# Tuning a minibinder against an archaeal oxidoreductase

The target is an NAD(P)H-dependent oxidoreductase from Archaea, possibly one domain of the full protein.

Target sequence: MASILIIAASDGNNLKLAEIIKEKGEEMGNQMSILDLCAVDFPLFTNARAKATETLEGLSEVMAQMAAVDSWFVVAPEYNGSFPSILNNTIAWLSREGDDFRDLFNSRKVGLGTHSGSDGIYVIVAMRQLFSYLGCNVLGRTLRTSYSKPANPDTIVAMLGELEK

The starting design is a helical minibinder of 77 residues: SSYDADISPEMQERLKELHQQFIDLGREYEKEAGPSGSPALDQAFEEKKRQFARENGLDEKEFDALEIYVLMKMLGL

A model of the two together, with the target as the first chain:
Amino acid sequence: MASILIIAASDGNNLKLAEIIKEKGEEMGNQMSILDLCAVDFPLFTNARAKATETLEGLSEVMAQMAAVDSWFVVAPEYNGSFPSILNNTIAWLSREGDDFRDLFNSRKVGLGTHSGSDGIYVIVAMRQLFSYLGCNVLGRTLRTSYSKPANPDTIVAMLGELEK
Amino acid sequence: SSYDADISPEMQERLKELHQQFIDLGREYEKEAGPSGSPALDQAFEEKKRQFARENGLDEKEFDALEIYVLMKMLGL
Repeated sequence: MASILIIAASDGNNLKLAEIIKEKGEEMGNQMSILDLCAVDFPLFTNARAKATETLEGLSEVMAQMAAVDSWFVVAPEYNGSFPSILNNTIAWLSREGDDFRDLFNSRKVGLGTHSGSDGIYVIVAMRQLFSYLGCNVLGRTLRTSYSKPANPDTIVAMLGELEK
Repeated sequence: SSYDADISPEMQERLKELHQQFIDLGREYEKEAGPSGSPALDQAFEEKKRQFARENGLDEKEFDALEIYVLMKMLGL
């Protein structure tokens, strides 16, 4: 049994994908939860706004949720060859907290997935670069699907099995 | 499955019958958009989805269930 947080970076099909992954992980005996970044909806990070904001509402709760689990499964659509801006924006706010913001990320096991109207390769590469830069251990196997490209049926189970270790 | 918790068995069968039509709609969108997805193209596709739901008499819960069913099919589940 492990605890896995699914982080959804959009409120469309990738939020539905997060719910499906959650249900599968629970069937496997894990504790599953979802962090919906669109529901969190932090304001756009700028130096001026960060300076003017002593305490960002919801930030400590997001940090606590991310810290309280063993691993993450991040799902996002491909926007303009990359991940949605809300993902980077959330991390920008997280990175101003604590003595060393890398404590949240260092050695964190992370799986990556996408349902995208494109082929989804670029969002996977972009997210791999982001989380690897932050110190995460990103799974080699990824989940990519679209209406034209079914995923291998074993992929979710294999990825969740790695996240359980 | 949690997608069918509030959907009658009769409606679940209807959603299964509709799922291929919905997949075909998504595939046509992907052909038109190519590899470069964008918020503007996603907006246009969302309107086509709403039109599909209206034409088939699906309420919001039923349409969400259809989208989940289709997504599960794309995952091989």

The site on the target includes a helix face bearing K16, L17 and I20, strand residues H115, L143 and T145, and loops around Y79, G117 and Y147. All structures and binding effects here come from computation, not measurement. Each trial is compared with the parent, the best design up to that point.

## Trial 1: E67->N and L75->N

Replacing E67 and L75 with asparagine in the binder's third helix is predicted to destabilize the complex severely. In the parent, E67 forms a salt bridge with target K16, while L75 nestles among target L17, I20, L143, T145 and I156. Asparagine offers neither a negative charge nor a greasy surface, though the variant cannot be placed reliably enough to read its contacts.

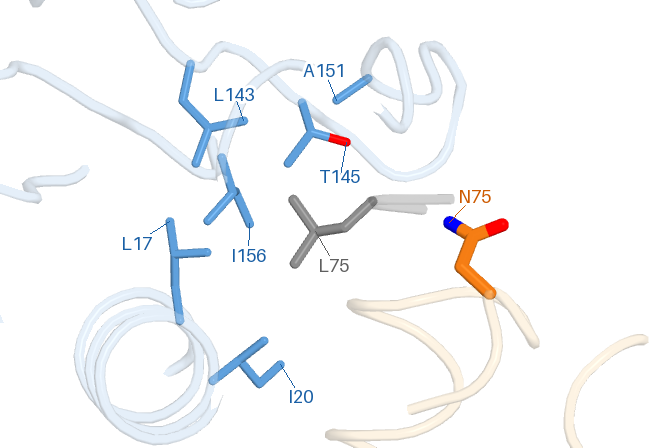
L75->N laid onto the parent's pose near target L17, I20 and L143, with the old side chain gray, the new one orange and target residues blue. Dashes in these pictures mark polar contacts in a single prediction; the discussion ignores those that don't recur across predictions.

## Trial 2: P35->G and F45->L

With P35->G in a loop and F45->L in the second helix, the design is a better predicted binder and becomes the parent. Position 35 only grazes the target before and after, and leucine at 45 meets target Y147 as phenylalanine did. Binder S2 loses a backbone hydrogen bond to target E23. These contacts don't explain the gain, and neither replacement can claim it alone.

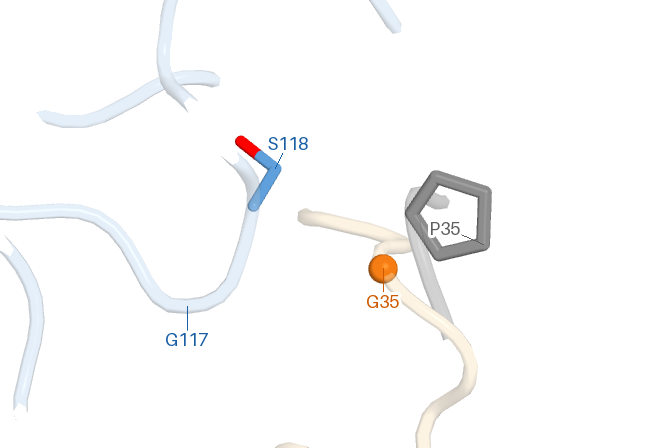
P35->G beside target G117 and S118.

## Trial 3: G37->S

The loop replacement G37->S is expected to help, and it is carried forward. Serine keeps glycine's backbone hydrogen bond with target N80, adds one to the backbone of target E78, and rests against E78, G117 and S118. A small polar side chain seems to suit this gap between target loops, outweighing a lost backbone bond from binder M74 to target T145.

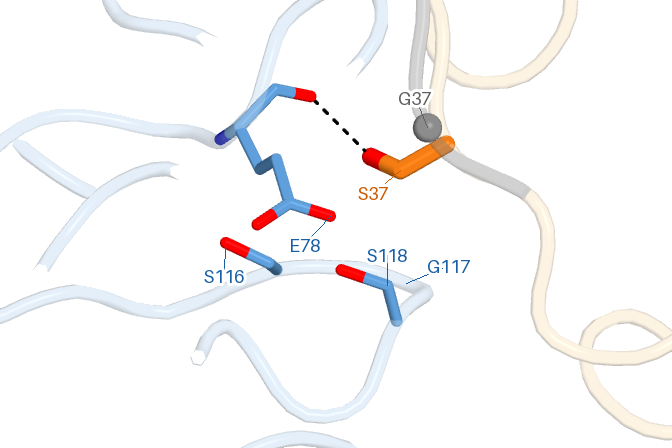
G37->S among target E78, G117 and S118.

## Trial 4: L71->K and M74->E

Putting L71->K and M74->E into the third helix gives a far poorer predicted binder. L71 lay against target N13, K16, I20 and H115; lysine keeps I20 and hydrogen-bonds to H115 but leaves the others. Glutamate at 74 keeps target Y147 and the backbone bond with A151, but loses P150. Placing charges on this largely nonpolar face is probably costly.

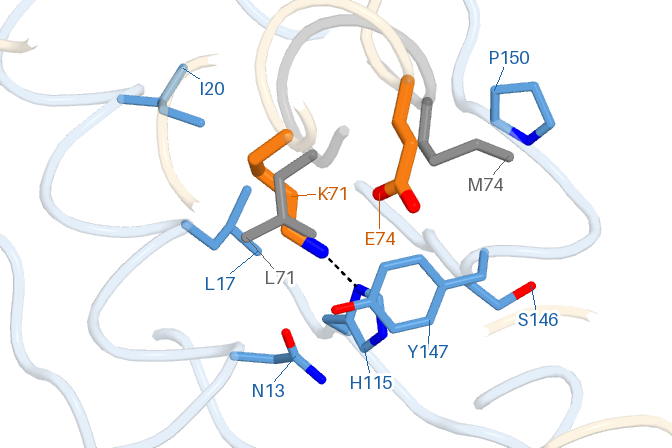
L71->K and M74->E near target I20, H115, Y147 and P150.

## Trial 5: E30->H and M72->L

The pair E30->H and M72->L is inferior by the score. From the first helix, E30 hydrogen-bonds to target S146 and S148 and to the backbone of Y147 and S148. Histidine trades that network for a bond to the target's G117 backbone, and binder F22 and V70 lose touch with Y147. Leucine at 72 keeps methionine's contact with target I20, so position 30 is the likelier cause.

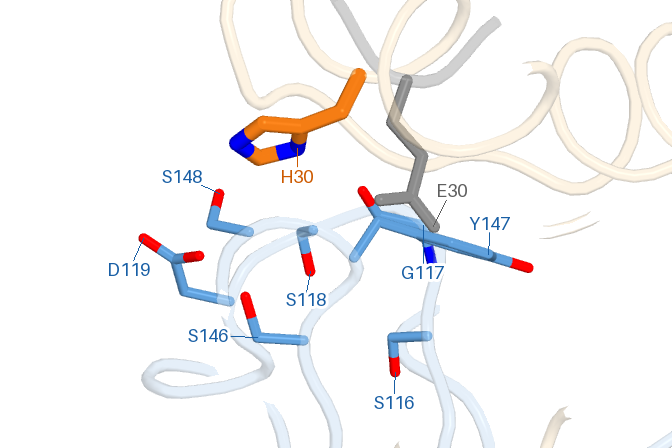
E30->H near target G117, S146, Y147 and S148.

## Trial 6: P39->I and L75->Y

Together, P39->I and L75->Y are expected to hurt badly. Isoleucine at 39, in the second helix, meets target Y79 as proline did. Tyrosine at 75 keeps target L17 and I20 but exchanges L143 and I156 for P150 and A151, suggesting that the ring fits the pocket poorly. Binder S37 also loses its backbone bond with target N80.

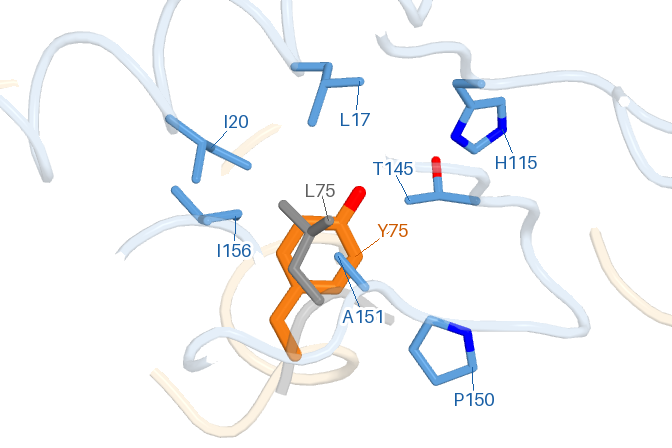
L75->Y near target L17, I20, P150 and A151.

## Trial 7: I68->D and L75->I

A poorer predicted binder results from I68->D with L75->I. Isoleucine at 75 reaches the same pocket residues as leucine. Aspartate at 68 gives up nonpolar contact with target K16 and I20 for a salt bridge to K16, while binder E67 loses its own bridge. The new charge seems merely to displace an existing partner, although isoleucine's different shape may also matter.

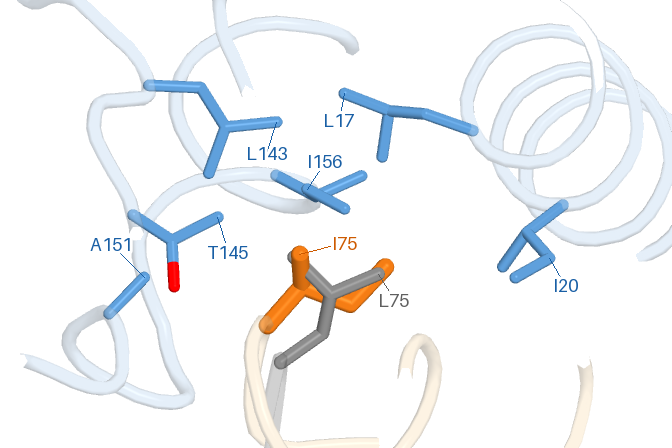
L75->I among target L17, I20, L143 and I156.

## Trial 8: R27->K and K48->R

The replacements R27->K and K48->R leave predicted binding essentially unchanged, so the parent stays. Lysine at 27, in the first helix, still lies against target Y147 and S148 but lacks arginine's hydrogen bond to the Y147 backbone, which appears dispensable. Position 48 makes no lasting target contact with either side chain.

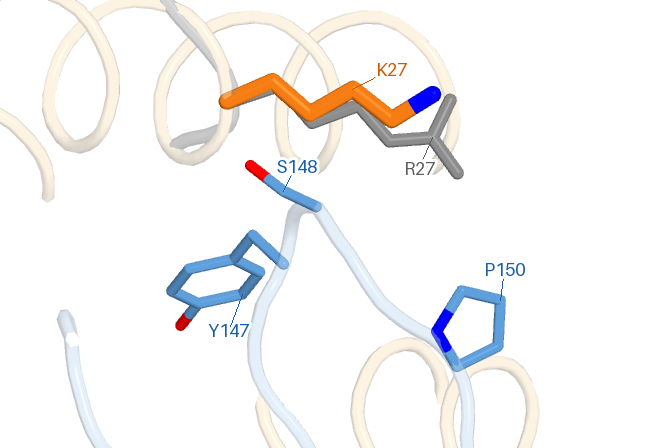
R27->K beside target Y147 and S148.

## Trial 9: S37->D and L71->I

Combining S37->D with L71->I is about even by the score and is not kept. Aspartate retains the backbone bond with target N80 and hydrogen-bonds to the backbone of G117 instead of E78. Isoleucine at 71 loses target H115 but keeps N13, K16 and I20. Both positions may tolerate similar chemistry, or new bonds from binder D42 to target Y79 and binder K49 to target N13 may compensate.

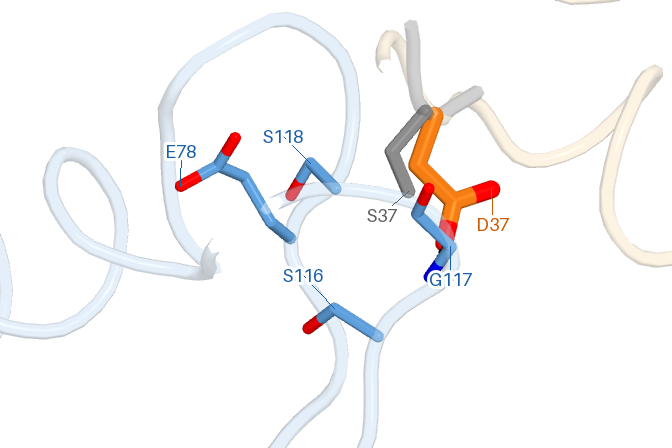
S37->D near target E78, G117 and S118.

## Trial 10: D64->L and L75->M

D64->L and L75->M are expected neither to help nor to hurt, and the parent stands. Leucine at 64, in the third helix, still touches target K16 but cannot form aspartate's salt bridge. Methionine at 75 keeps target L17, I20 and I156, losing L143. A flexible nonpolar chain seems an adequate stand-in for this pocket.

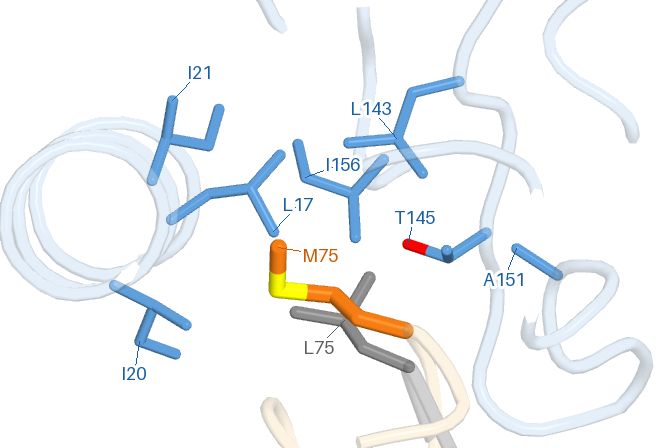
L75->M among target L17, I20, L143 and I156.

## Trial 11: E30->I

On its own, E30->I is predicted to destabilize the complex greatly. Isoleucine touches only target G117, and its side chain cannot hydrogen-bond to the loop from S146 to S148. Binder F22 and V70 again lose target Y147. This suggests that glutamate holds the loop where other binder residues can reach its tyrosine.

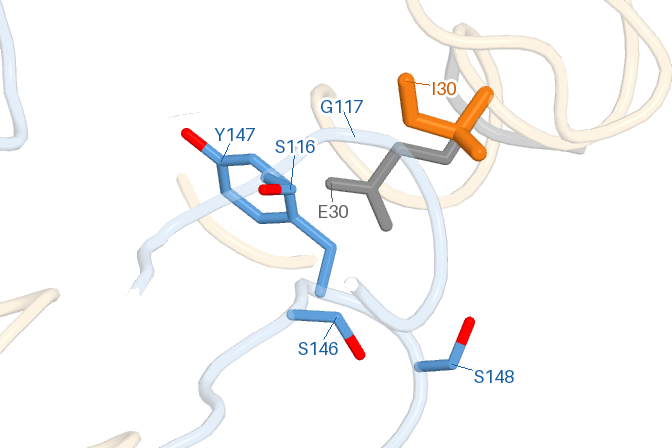
E30->I near target G117, S146, Y147 and S148.

## Trial 12: S2->D and E30->G

The design carrying S2->D and E30->G is far inferior by the score. Position 2, near the binder's N-terminus, has no persistent target contact in either design. Glycine at 30 abandons all of glutamate's contacts, and binder F22 loses target Y147. The missing hydrogen bonds are the likely problem, perhaps compounded by glycine's tendency to loosen helices.

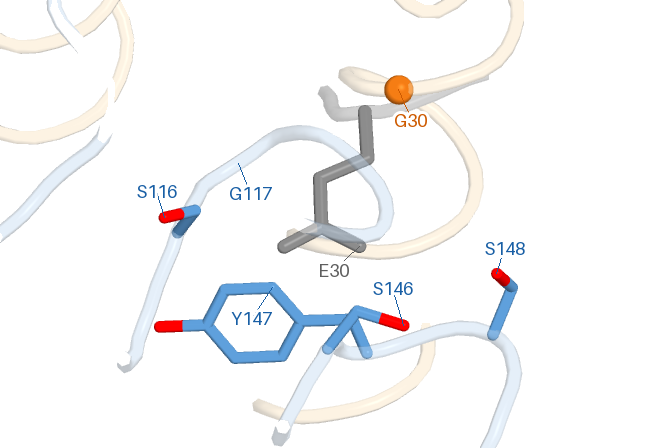
E30->G near target G117, S146, Y147 and S148.

## Trial 13: S2->D and M72->Y

Pairing S2->D with M72->Y makes no real difference to predicted binding, and neither is kept. Aspartate at 2 again stays clear of the target. Tyrosine at 72 preserves the contact with target I20 and adds a hydrogen bond to E23, with no evident net benefit. The result also points to E30->G as the main cause of the previous trial's loss.

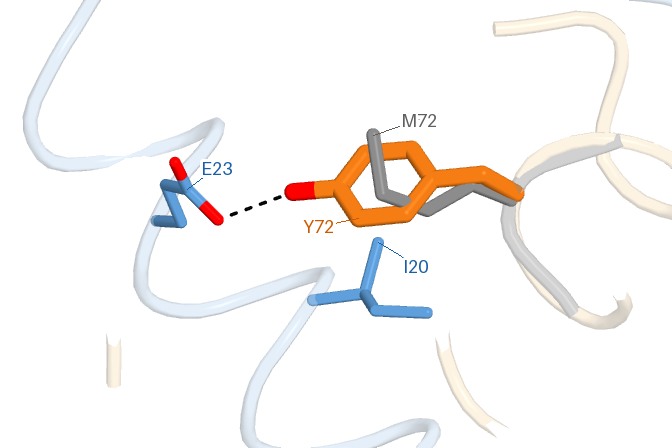
M72->Y beside target I20 and E23.

## Trial 14: E67->L and L75->P

E67->L with L75->P yields a much poorer predicted binder. Its placement is too uncertain to assign new contacts. Leucine cannot supply the salt bridge to target K16, and proline probably distorts the helix end that presents L75 to the target's nonpolar pocket. As in the first trial, the two effects cannot be separated.

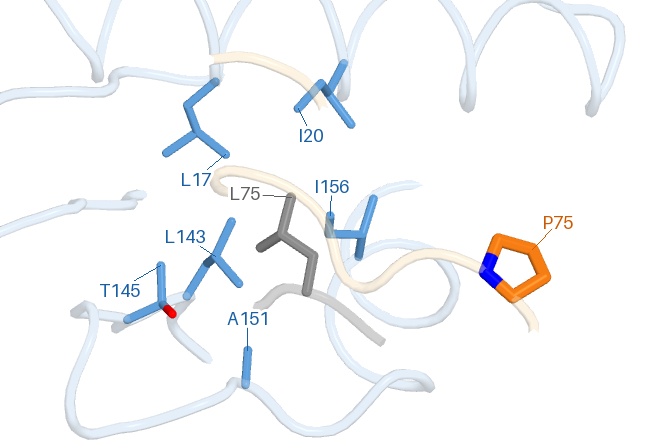
L75->P laid onto the parent's pose near target L17, I20, L143 and I156.

## Trial 15: G35->K and L45->F

Introducing G35->K and L45->F is expected to hurt substantially. Lysine, like glycine, only skims the target, and phenylalanine still meets target Y147. However, binder S37 loses contact with target E78 and S118, and binder K49 loses a hydrogen bond to Y147. Glycine may let the loop settle, or leucine may leave more room around Y147.

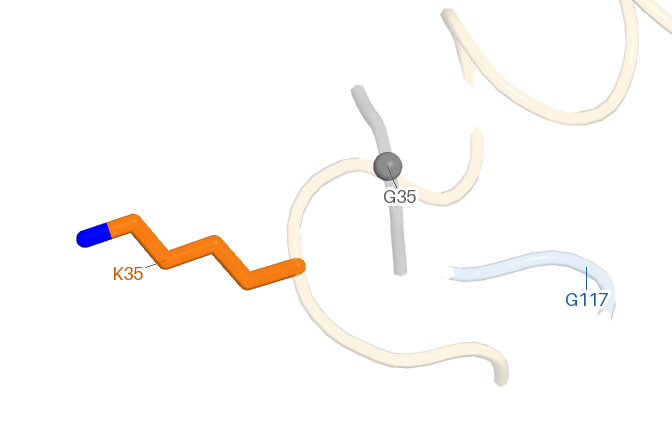
G35->K near target G117.

## Trial 16: S36->R and M74->L

S36->R and M74->L are predicted to stabilize the complex, and both are kept. Loop position 36 just brushes target G117 and S118 as either residue. Leucine at 74 retains target Y147 and the backbone bond with A151, while losing P150. The contacts offer no clear reason for the gain, which belongs to the pair.

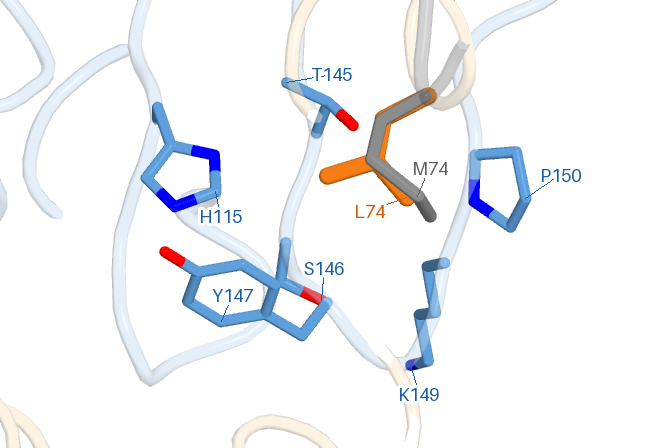
M74->L near target T145, Y147 and P150.

## The final design

The best design comes from trial 16 and carries P35->G, S36->R, G37->S, F45->L and M74->L. It is a far better predicted binder than the start, with a confidently modelled interface.

Final sequence: SSYDADISPEMQERLKELHQQFIDLGREYEKEAGGRSSPALDQALEEKKRQFARENGLDEKEFDALEIYVLMKLLGL

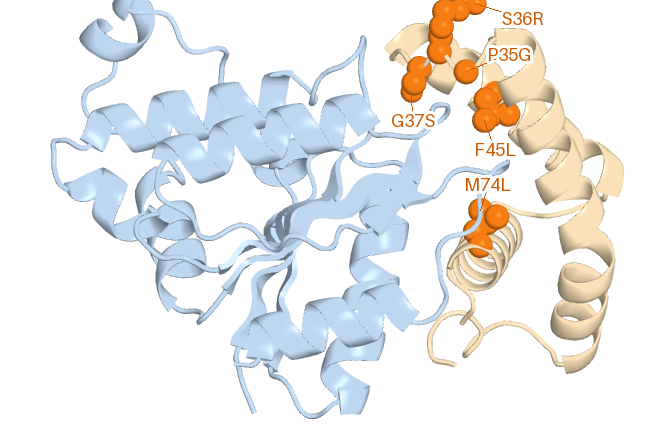
The final complex, with the target pale blue, the binder pale orange and side chains that differ from the start as orange spheres.

## What this target wants from a binder

The predictions favor glutamate at binder position 30, hydrogen-bonded to the target loop from S146 to S148. Binder F22, L45, V70 and L74 supply nonpolar surface around target Y147. In the binder's loop, they favor a small polar residue at 37 to meet the backbone between target E78 and G117. Glycine at 35 with leucine at 45, and arginine at 36 with leucine at 74, are supported only as pairs.

Along the third helix, the predictions favor nonpolar side chains at 68 and 71 against target I20, and leucine or perhaps methionine at 75 in the pocket of target L17, I20, L143 and I156. An acidic partner for target K16 at binder position 67 looks worth keeping. Positions 2, 27, 48, 64 and 72 appear more forgiving.

The predictions argue most directly against giving up E30. They also disfavor charges at 68, 71 and 74, and asparagine, tyrosine or proline at 75, though each of those was tried alongside another replacement.